# Antibody side chains at the surface of a bacterial SCP2 domain

This site on a bacterial SCP2 domain-containing protein poses a mixed chemical problem. Its helices present leucine, methionine and aromatic side chains, which suit nonpolar partners, while nearby acidic residues and backbone groups need hydrogen bonds if they are to be buried. The binder is an antibody Fv. All structures and binding outcomes here are predictions from modelled interfaces, not measurements.

Target sequence: MKFTFLLFILYLKLKKASKKNPEFQEYIKKEKTKVLIKTADGKRGRMFIFDNGKFSSVPGGDQKEFDVALVWKDADTAFKVMASEDLNESMEASYDGRVVFEGDTLQALWFTGATTFITGKK

Starting Fv: VH: QVQLVQSGAEVKKPGASVKVSCKASGYTFNYYQIHWVRQAPGQGLEWMGTIFPLFDKPNYAQKFQGRVSMTRDTSTSTVYMELSSLRYEDTAVYYCAREYYDLSKKRFRLNTAALDYWGQGTLVTVSS VL: QSVLTQPASVSGSPGQSITISCTGTSSFDEYKFRVSWYQQHPGKAPKLMIYEVNKRPSGVSSRFSGSKSGNTASLTISGLQAEDEADYYCFSYGSGGKYVFGGGTKLTVL

Predicted complex (target, then binder):
């Protein structure tokens, strides 16, 4: 439940930024990508959709039409890393396999950059 | 071809600051960390810090915390290293270097420590 | 504290093989411990010779190879040549976004 709620909060924060943050609006202005965050078993997840400045999101981990998926080994692991809001911790998770990327890896890095507009900067 | 071109040599007095630039070309600037590494005369390589341009996220060696600033300008594909409160022992050649990642893989590594392209170096001399 | 320790110098004759070691402190996780190796000739920028323990960049001679056992990485140069005379550094990611160089090893070809 914590992971699913965190993804919903992430959606709300990105939606707010898409309407209210000029720098974020410029960041997403020319991007067209579907980013799925999910657990490996497919039971939990959420799609984040960017379409040339428009932002939307669809809950569910079993979606197939993504440009990139961030696949976490399980929900507890995903929650701990994502809730830390620490880029160094996220980088270590990709190194040790707690998260695996499927599809266009550069769009995963781009999405991670998008999330920095709504987290505490360090 | 990947290229890192640094600004020219500087002579500074103790207590001043220096800002060295590193202009990148030939690759997608935002997606690769840039390191700053210095080498005092007759000494080994010393890691100073990084900047990840996509995230605007610096990390500094503890020794330089509070004296160093690493920034980037994505519009010019340029990173900057500024070192303040200069001392005689800061006399060194300062290098920028790009960290390589293989982003084609399903499971890829960041923090590879693979510095595949280096700038030409910038001599900073601290002298009264 | 993450520290990489190298011998100060090594030497060999042309045609021989030599090995330069790089040992990380216990703060390194031996399963995640990976180094890169750099060659530096006087007055020049360092050159990447080996990355991720044993991978060779394009254009680097196959005479250079890397390996590791536990927290000790090794750079091996076979068929030693005069132009191999240089300083060699290991470099690794530590933790918290921070990195460390070894102290360097001067290779002399006699």
């Amino acid at each position: 439940m914590k992971f699913t709620f965190l993804l919903f909060i992430l959606y709300l924060k990105l939606k707010k930024a898409s309407k209210k943050n000029p720098e974020f609006q410029e960041y997403i202005k020319k991007e067209k990508t579907k980013v799925l965050i999910k657990t490996a078993d497919g039971k939990r997840g959420r799609m984040f959709i960017f379409d040339n400045g428009k932002f939307s999101s669809v809950p569910g981990g079993d979606q197939k039409e993504f440009d990139v998926a961030l696949v976490w080994k399980d929900a507890d692991t995903a929650f701990k890393v994502m809730a830390s809001e620490d880029l160094n911790e996220s980088m270590e998770a990709s190194y040790d396999g707690r998260v695996v990327f499927e599809g266009d890896t550069l769009q995963a890095l781009w999405f991670t950059g998008a999330t920095t507009f709504i987290t505490g900067k360090k | 071809q990947v290229q890192l071109v640094q600004s020219g040599a500087e002579v500074k007095k103790p207590g001043a600051s220096v800002k060295v630039s590193c202009k990148a070309s030939g690759y997608t600037f935002n997606y690769y960390q840039i390191h700053w590494v210095r080498q005092a005369p007759g000494q080994g390589l010393e890691w100073m810090g990084t900047i990840f341009p996509l995230f605007d996220k610096p990390n500094y060696a503890q020794k330089f915390q509070g004296r160093v600033s690493m920034t980037r300008d994505t519009s010019t594909s340029t990173v900057y290293m500024e070192l303040s409160s200069l001392r005689y022992e800061d006399t060194a050649v300062y290098y920028c270097a790009r960290e390589y990642y293989d982003l084609s893989k399903k499971r890829f590594r960041l923090n590879t420590a693979a510095l595949d392209y280096w700038g030409q170096g910038t001599l900073v001399t601290v002298s009264s | 504290q993450s520290v990489l320790t190298q011998p100060a110098s090594v030497s060999g004759s042309p045609g021989q093989s030599i090995t330069i070691s790089c040992t990380g402190t216990s703060s390194f996780d031996e399963y995640k411990f990976r180094v890169s190796w750099y060659q530096q000739h006087p007055g020049k920028a360092p050159k990447l010779m080996i990355y991720e323990v044993n991978k060779r960049p394009s254009g680097v001679s196959s005479r250079f190879s890397g390996s590791k056992s536990g927290n000790t990485a090794s750079l091996t140069i076979s068929g030693l040549q005069a132009e191999d005379e240089a300083d060699y550094y290991c470099f690794s990611y530590g933790s918290g976004g921070k990195y460390v160089f070894g102290g360097g090893t001067k290779l002399t070809v006699l």

Antibody residues are marked HC (heavy chain) or LC (light chain) and numbered sequentially along each chain; unmarked residues belong to the target. Each candidate is built from and compared with the working design, the best so far.

## 1. HC Y31N and HC F55L

The candidate with HC Y31N and HC F55L underperforms in silico. In the starting design, HC Y31 in CDR-H1 rests on L106 and W110, and HC F55 in CDR-H2 covers L87, M91, T112 and G113. Both swaps remove a ring, plausibly costing nonpolar contact, but the candidate has no reliable pose to confirm this.

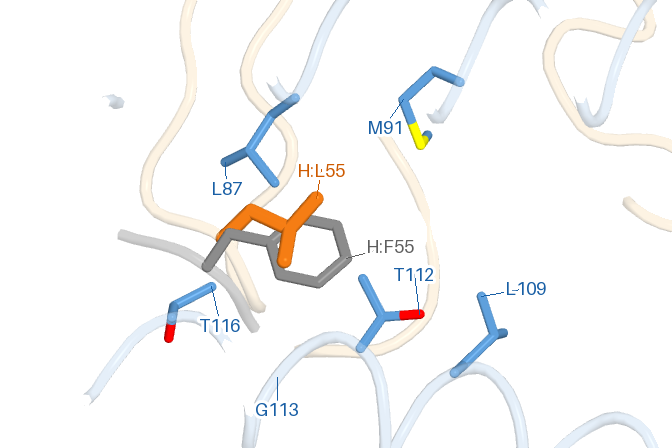
HC F55L beside L87, M91, T112 and G113, with the old side chain gray, the new one orange and target residues blue. Each close-up shows one of several predicted models, with close polar atoms joined by dashes; a bond that most other predictions lack is treated as absent in the text.

## 2. HC F52I and HC P58Y

With HC F52I and HC P58Y, both in CDR-H2, the modelled interface deteriorates sharply. HC F52 lies against M91, whereas HC P58 has no consistent partner. Losing the ring or the proline's backbone restraint could be responsible; the new pose is too uncertain to tell.

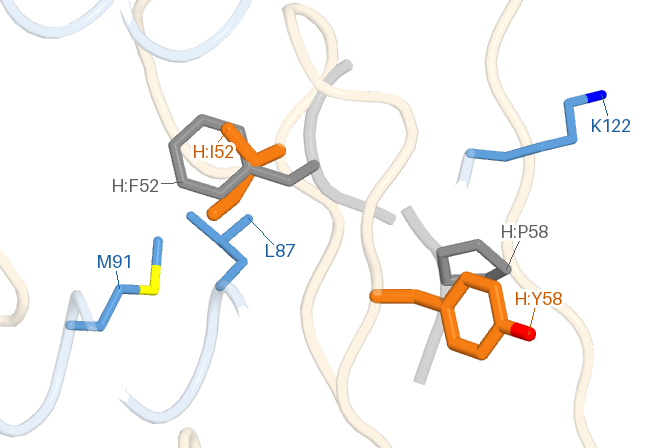
HC F52I and HC P58Y with L87, M91 and K122.

## 3. HC D56P and HC L110E

Pairing HC D56P with HC L110E underperforms badly in silico, and no dependable pose emerges. HC L110 in CDR-H3 sits on M91 and L109, where a carboxylate would probably be poorly compensated for shedding water. HC D56 makes no lasting contact, but proline there could distort CDR-H2.

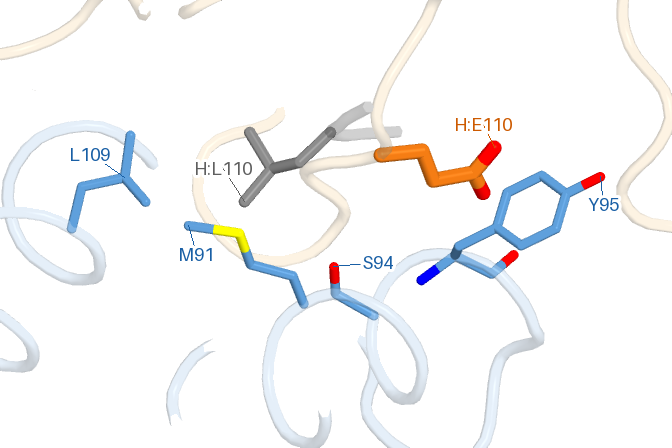
HC L110E, laid onto the earlier design's pose, near M91, S94, Y95 and L109.

## 4. HC F52L and HC L54F

HC F52L and HC L54F together make the modelled interface deteriorate markedly. The original residues meet M91 (HC F52) and Y27 and L109 (HC L54). Exchanging them preserves the loop's composition, which suggests that shape matters as well as hydrophobicity, although the new contacts are unresolved.

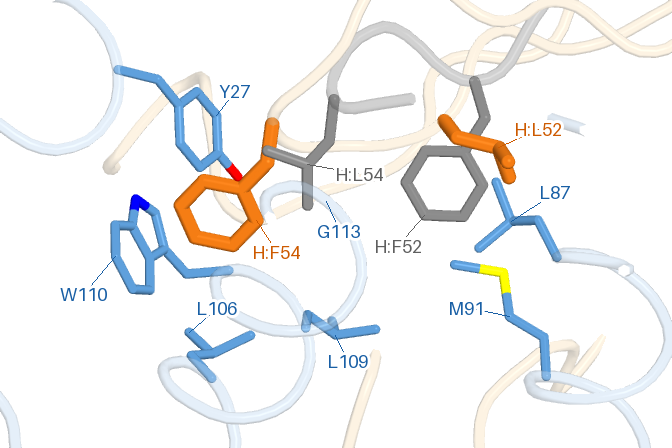
HC L54F and HC F52L among Y27, M91, L109 and W110.

## 5. HC L54F and HC K57L

Combining HC L54F with HC K57L underperforms by a wide margin in silico. HC K57 in CDR-H2 touches L87 and K122 and hydrogen-bonds to the K122 backbone, which a leucine side chain cannot do. Phenylalanine might also crowd the space by Y27 and L109. Without a trustworthy pose, neither explanation is established.

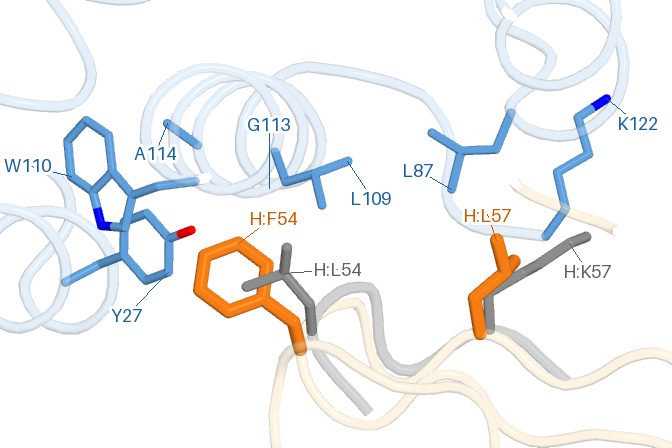
HC L54F and HC K57L, laid onto the earlier design's pose, near Y27, L87, L109 and K122.

## 6. HC Y31L and LC G97Q

The modelled interface deteriorates severely under HC Y31L and LC G97Q. Leucine offers L106 and W110 less surface than tyrosine does. LC G97 only grazes N88, but glutamine could restrict the CDR-L3 backbone. The pose is again uncertain, and the starting sequence remains the working design.

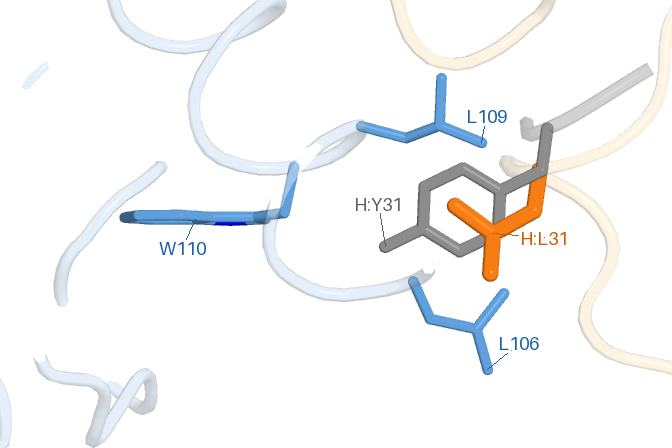
HC Y31L beside L106, L109 and W110.

## 7. HC N111F

The single swap HC N111F strongly outperforms the working design in silico. The CDR-H3 asparagine only brushes M91, while phenylalanine settles against M91, S94 and Y95, apparently covering an underused, largely nonpolar patch.

Nearby, HC R107 gains a salt bridge with E102, and HC F108 pairs backbone to backbone with F101. HC F52 leaves M91, HC L54 leaves Y27, and HC L103 loses its backbone hydrogen bond to T105. This candidate becomes the working design.

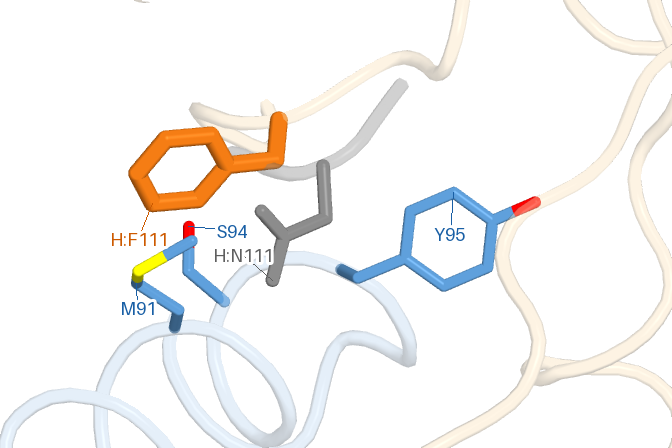
HC N111F with M91, S94 and Y95, the old binder laid onto the new pose.

## 8. HC Y31K

HC Y31K underperforms heavily in silico. Tyrosine now spans L106, L109 and W110; lysine keeps the leucines and reaches T105, but misses W110. A broad ring seems to suit this patch better than a thin, charged chain, consistent with the earlier asparagine and leucine candidates.

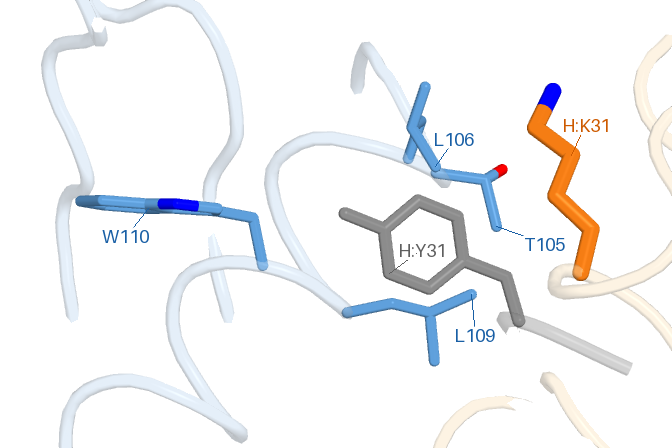
HC Y31K with T105, L106, L109 and W110.

## 9. LC Y93L

After LC Y93L in CDR-L3, the modelled interface deteriorates. Leucine retains contact with E92 and Y95 and adds M91, but lacks the hydroxyl that bonds to E92. The HC N59 bond to N88 also disappears. New hydrogen bonds, from HC K57 to the K122 backbone and from the LC G97 backbone to E92, apparently fail to compensate.

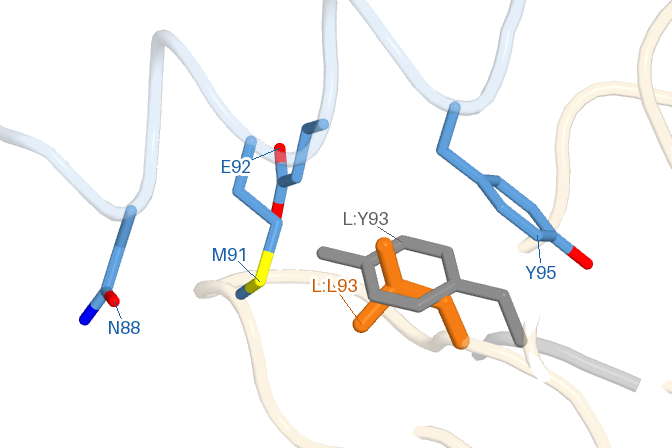
LC Y93L with N88, M91, E92 and Y95.

## 10. HC N59Q and HC Y101W

A candidate carrying HC N59Q and HC Y101W underperforms substantially in silico. Glutamine preserves the CDR-H2 hydrogen bond to N88. In CDR-H3, however, tyrosine lies on L109 and tryptophan finds no stable contact. HC F55 also loses T116. The bulkier ring is a plausible cause, though neither swap is tested alone.

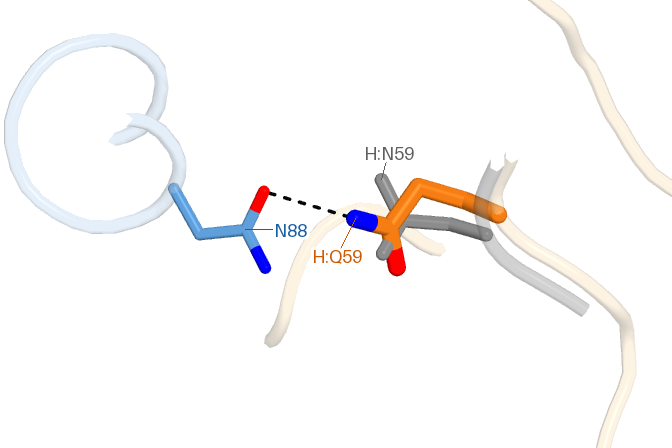
HC N59Q beside N88.

## 11. HC L54S and HC R109K

With HC L54S and HC R109K, the modelled interface deteriorates greatly. Serine gives up the leucine's contact with L109. In CDR-H3, arginine bonds to the Y95 backbone and lies along D96 and G97, whereas lysine only skims S94, Y95 and G97 despite its equal charge. Either loss may contribute.

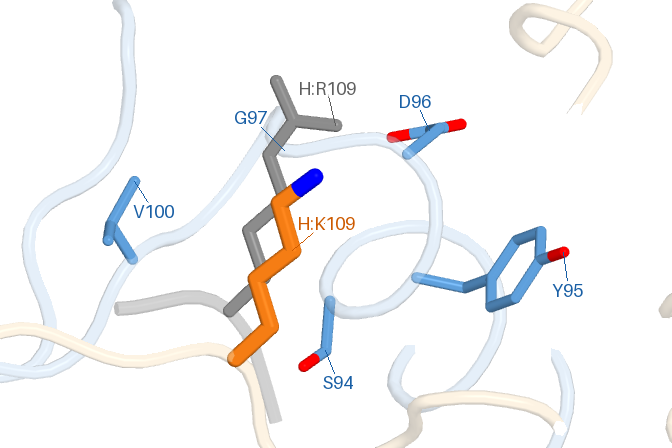
HC R109K with S94, Y95, D96 and G97.

## 12. HC N59L

On its own, HC N59L underperforms in silico. It trades the hydrogen bond to N88 for nonpolar contact with M91, suggesting that the amide is worth more here. The glutamine candidate keeps that bond, but its second swap obscures the comparison.

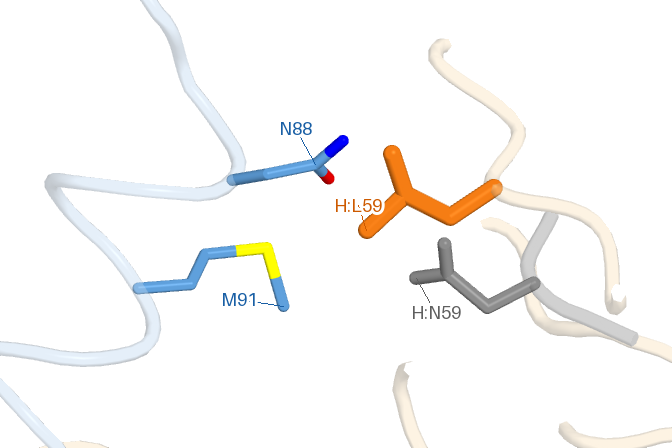
HC N59L with N88 and M91.

## 13. HC K57L and HC F108Q

The modelled interface improves with HC K57L and HC F108Q. By now HC K57 merely grazes N88, and leucine instead finds a nonpolar partner in L87. The earlier candidate containing HC K57L differs in both background and companion swap.

In CDR-H3, HC Q108 gives up the ring's packing on F101 and T105 but keeps the backbone bond to F101. HC K105 gains a backbone bond with G103, while HC R107 comes close to the like-charged K38. Credit cannot be divided between the swaps, and both enter the working design.

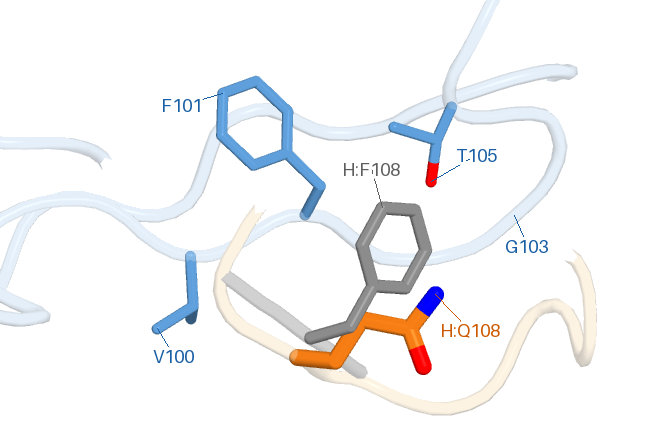
HC F108Q with V100, F101, G103 and T105.

## 14. HC L103I and HC T112M

HC L103I and HC T112M, both in CDR-H3, leave the modelled interface essentially unchanged. Isoleucine meets L106 as leucine does, and methionine, like threonine, hardly reaches Y95. The backbone bond to G103 passes from HC K105 to HC K106. Neither swap is kept.

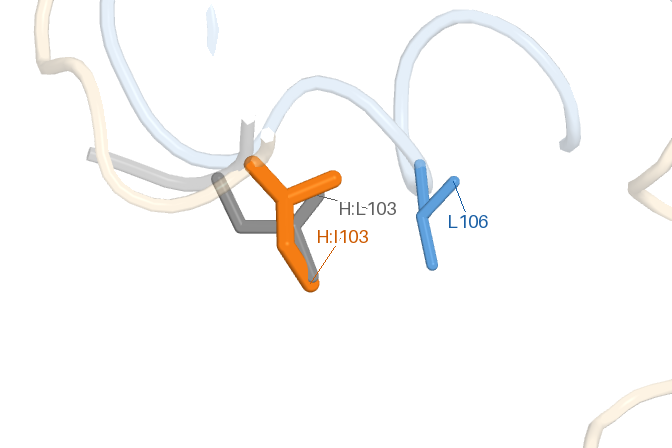
HC L103I beside L106.

## 15. HC D116A and LC K32I

Together, HC D116A and LC K32I outperform the working design in silico. Neither residue at HC 116 in CDR-H3 contacts the target steadily. In CDR-L1, lysine forms a salt bridge with E92, bonds to Y95 through its backbone and touches Y95 and D96; isoleucine retains only the D96 contact. These contacts do not explain the gain. Both swaps are carried forward.

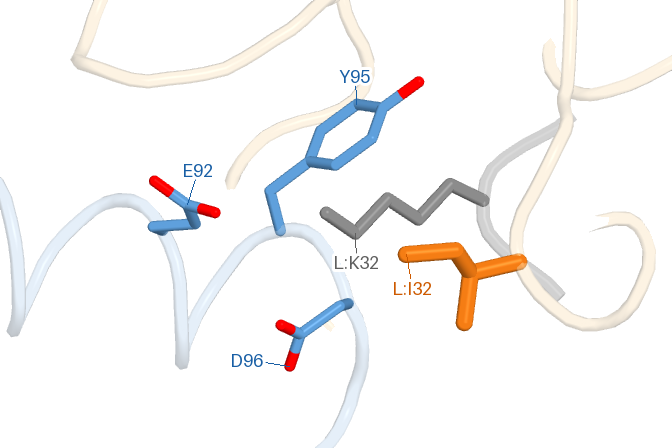
LC K32I with E92, Y95 and D96.

## What this target wants

The best design overall carries HC K57L, HC F108Q, HC N111F, HC D116A and LC K32I. It far outperforms the start in silico, and its interface is predicted with confidence.

Final Fv: VH: QVQLVQSGAEVKKPGASVKVSCKASGYTFNYYQIHWVRQAPGQGLEWMGTIFPLFDLPNYAQKFQGRVSMTRDTSTSTVYMELSSLRYEDTAVYYCAREYYDLSKKRQRLFTAALAYWGQGTLVTVSS VL: QSVLTQPASVSGSPGQSITISCTGTSSFDEYIFRVSWYQQHPGKAPKLMIYEVNKRPSGVSSRFSGSKSGNTASLTISGLQAEDEADYYCFSYGSGGKYVFGGGTKLTVL

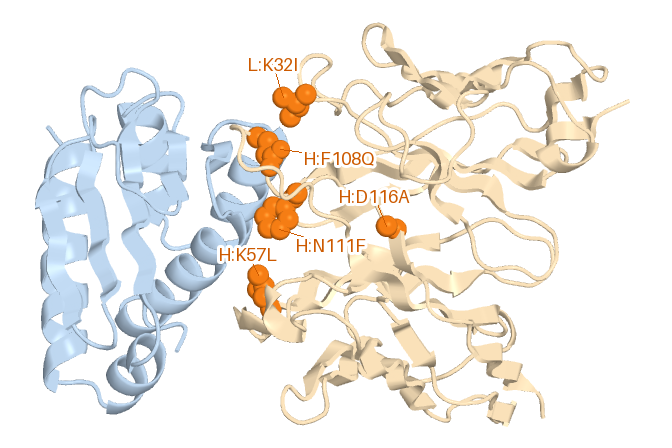
The whole final complex, target pale blue and binder pale orange, with side chains that differ from the start as orange spheres.

The predictions favor rings on the target's helices. The clearest cases are phenylalanine at HC 111, against M91, S94 and Y95, and tyrosine at HC 31, across L106, L109 and W110. With less direct evidence, they favor keeping HC F52, HC L54, HC Y101 and HC L110 around L109, and HC F55 and HC L57 on L87.

At the polar positions, they favor hydrogen-bonding side chains: HC N59 for N88 and LC Y93 for E92. In the final model, CDR-H3 also pairs with the F101 and G103 backbone, HC R107 forms a salt bridge with E102, and HC R109 lies along Y95, D96 and G97.

The predictions argue against lysine at HC 31 and leucine at HC 59 or LC 93. Paired swaps also caution against charge at HC 110, reshaping HC 52 or HC 54, and enlarging HC 101.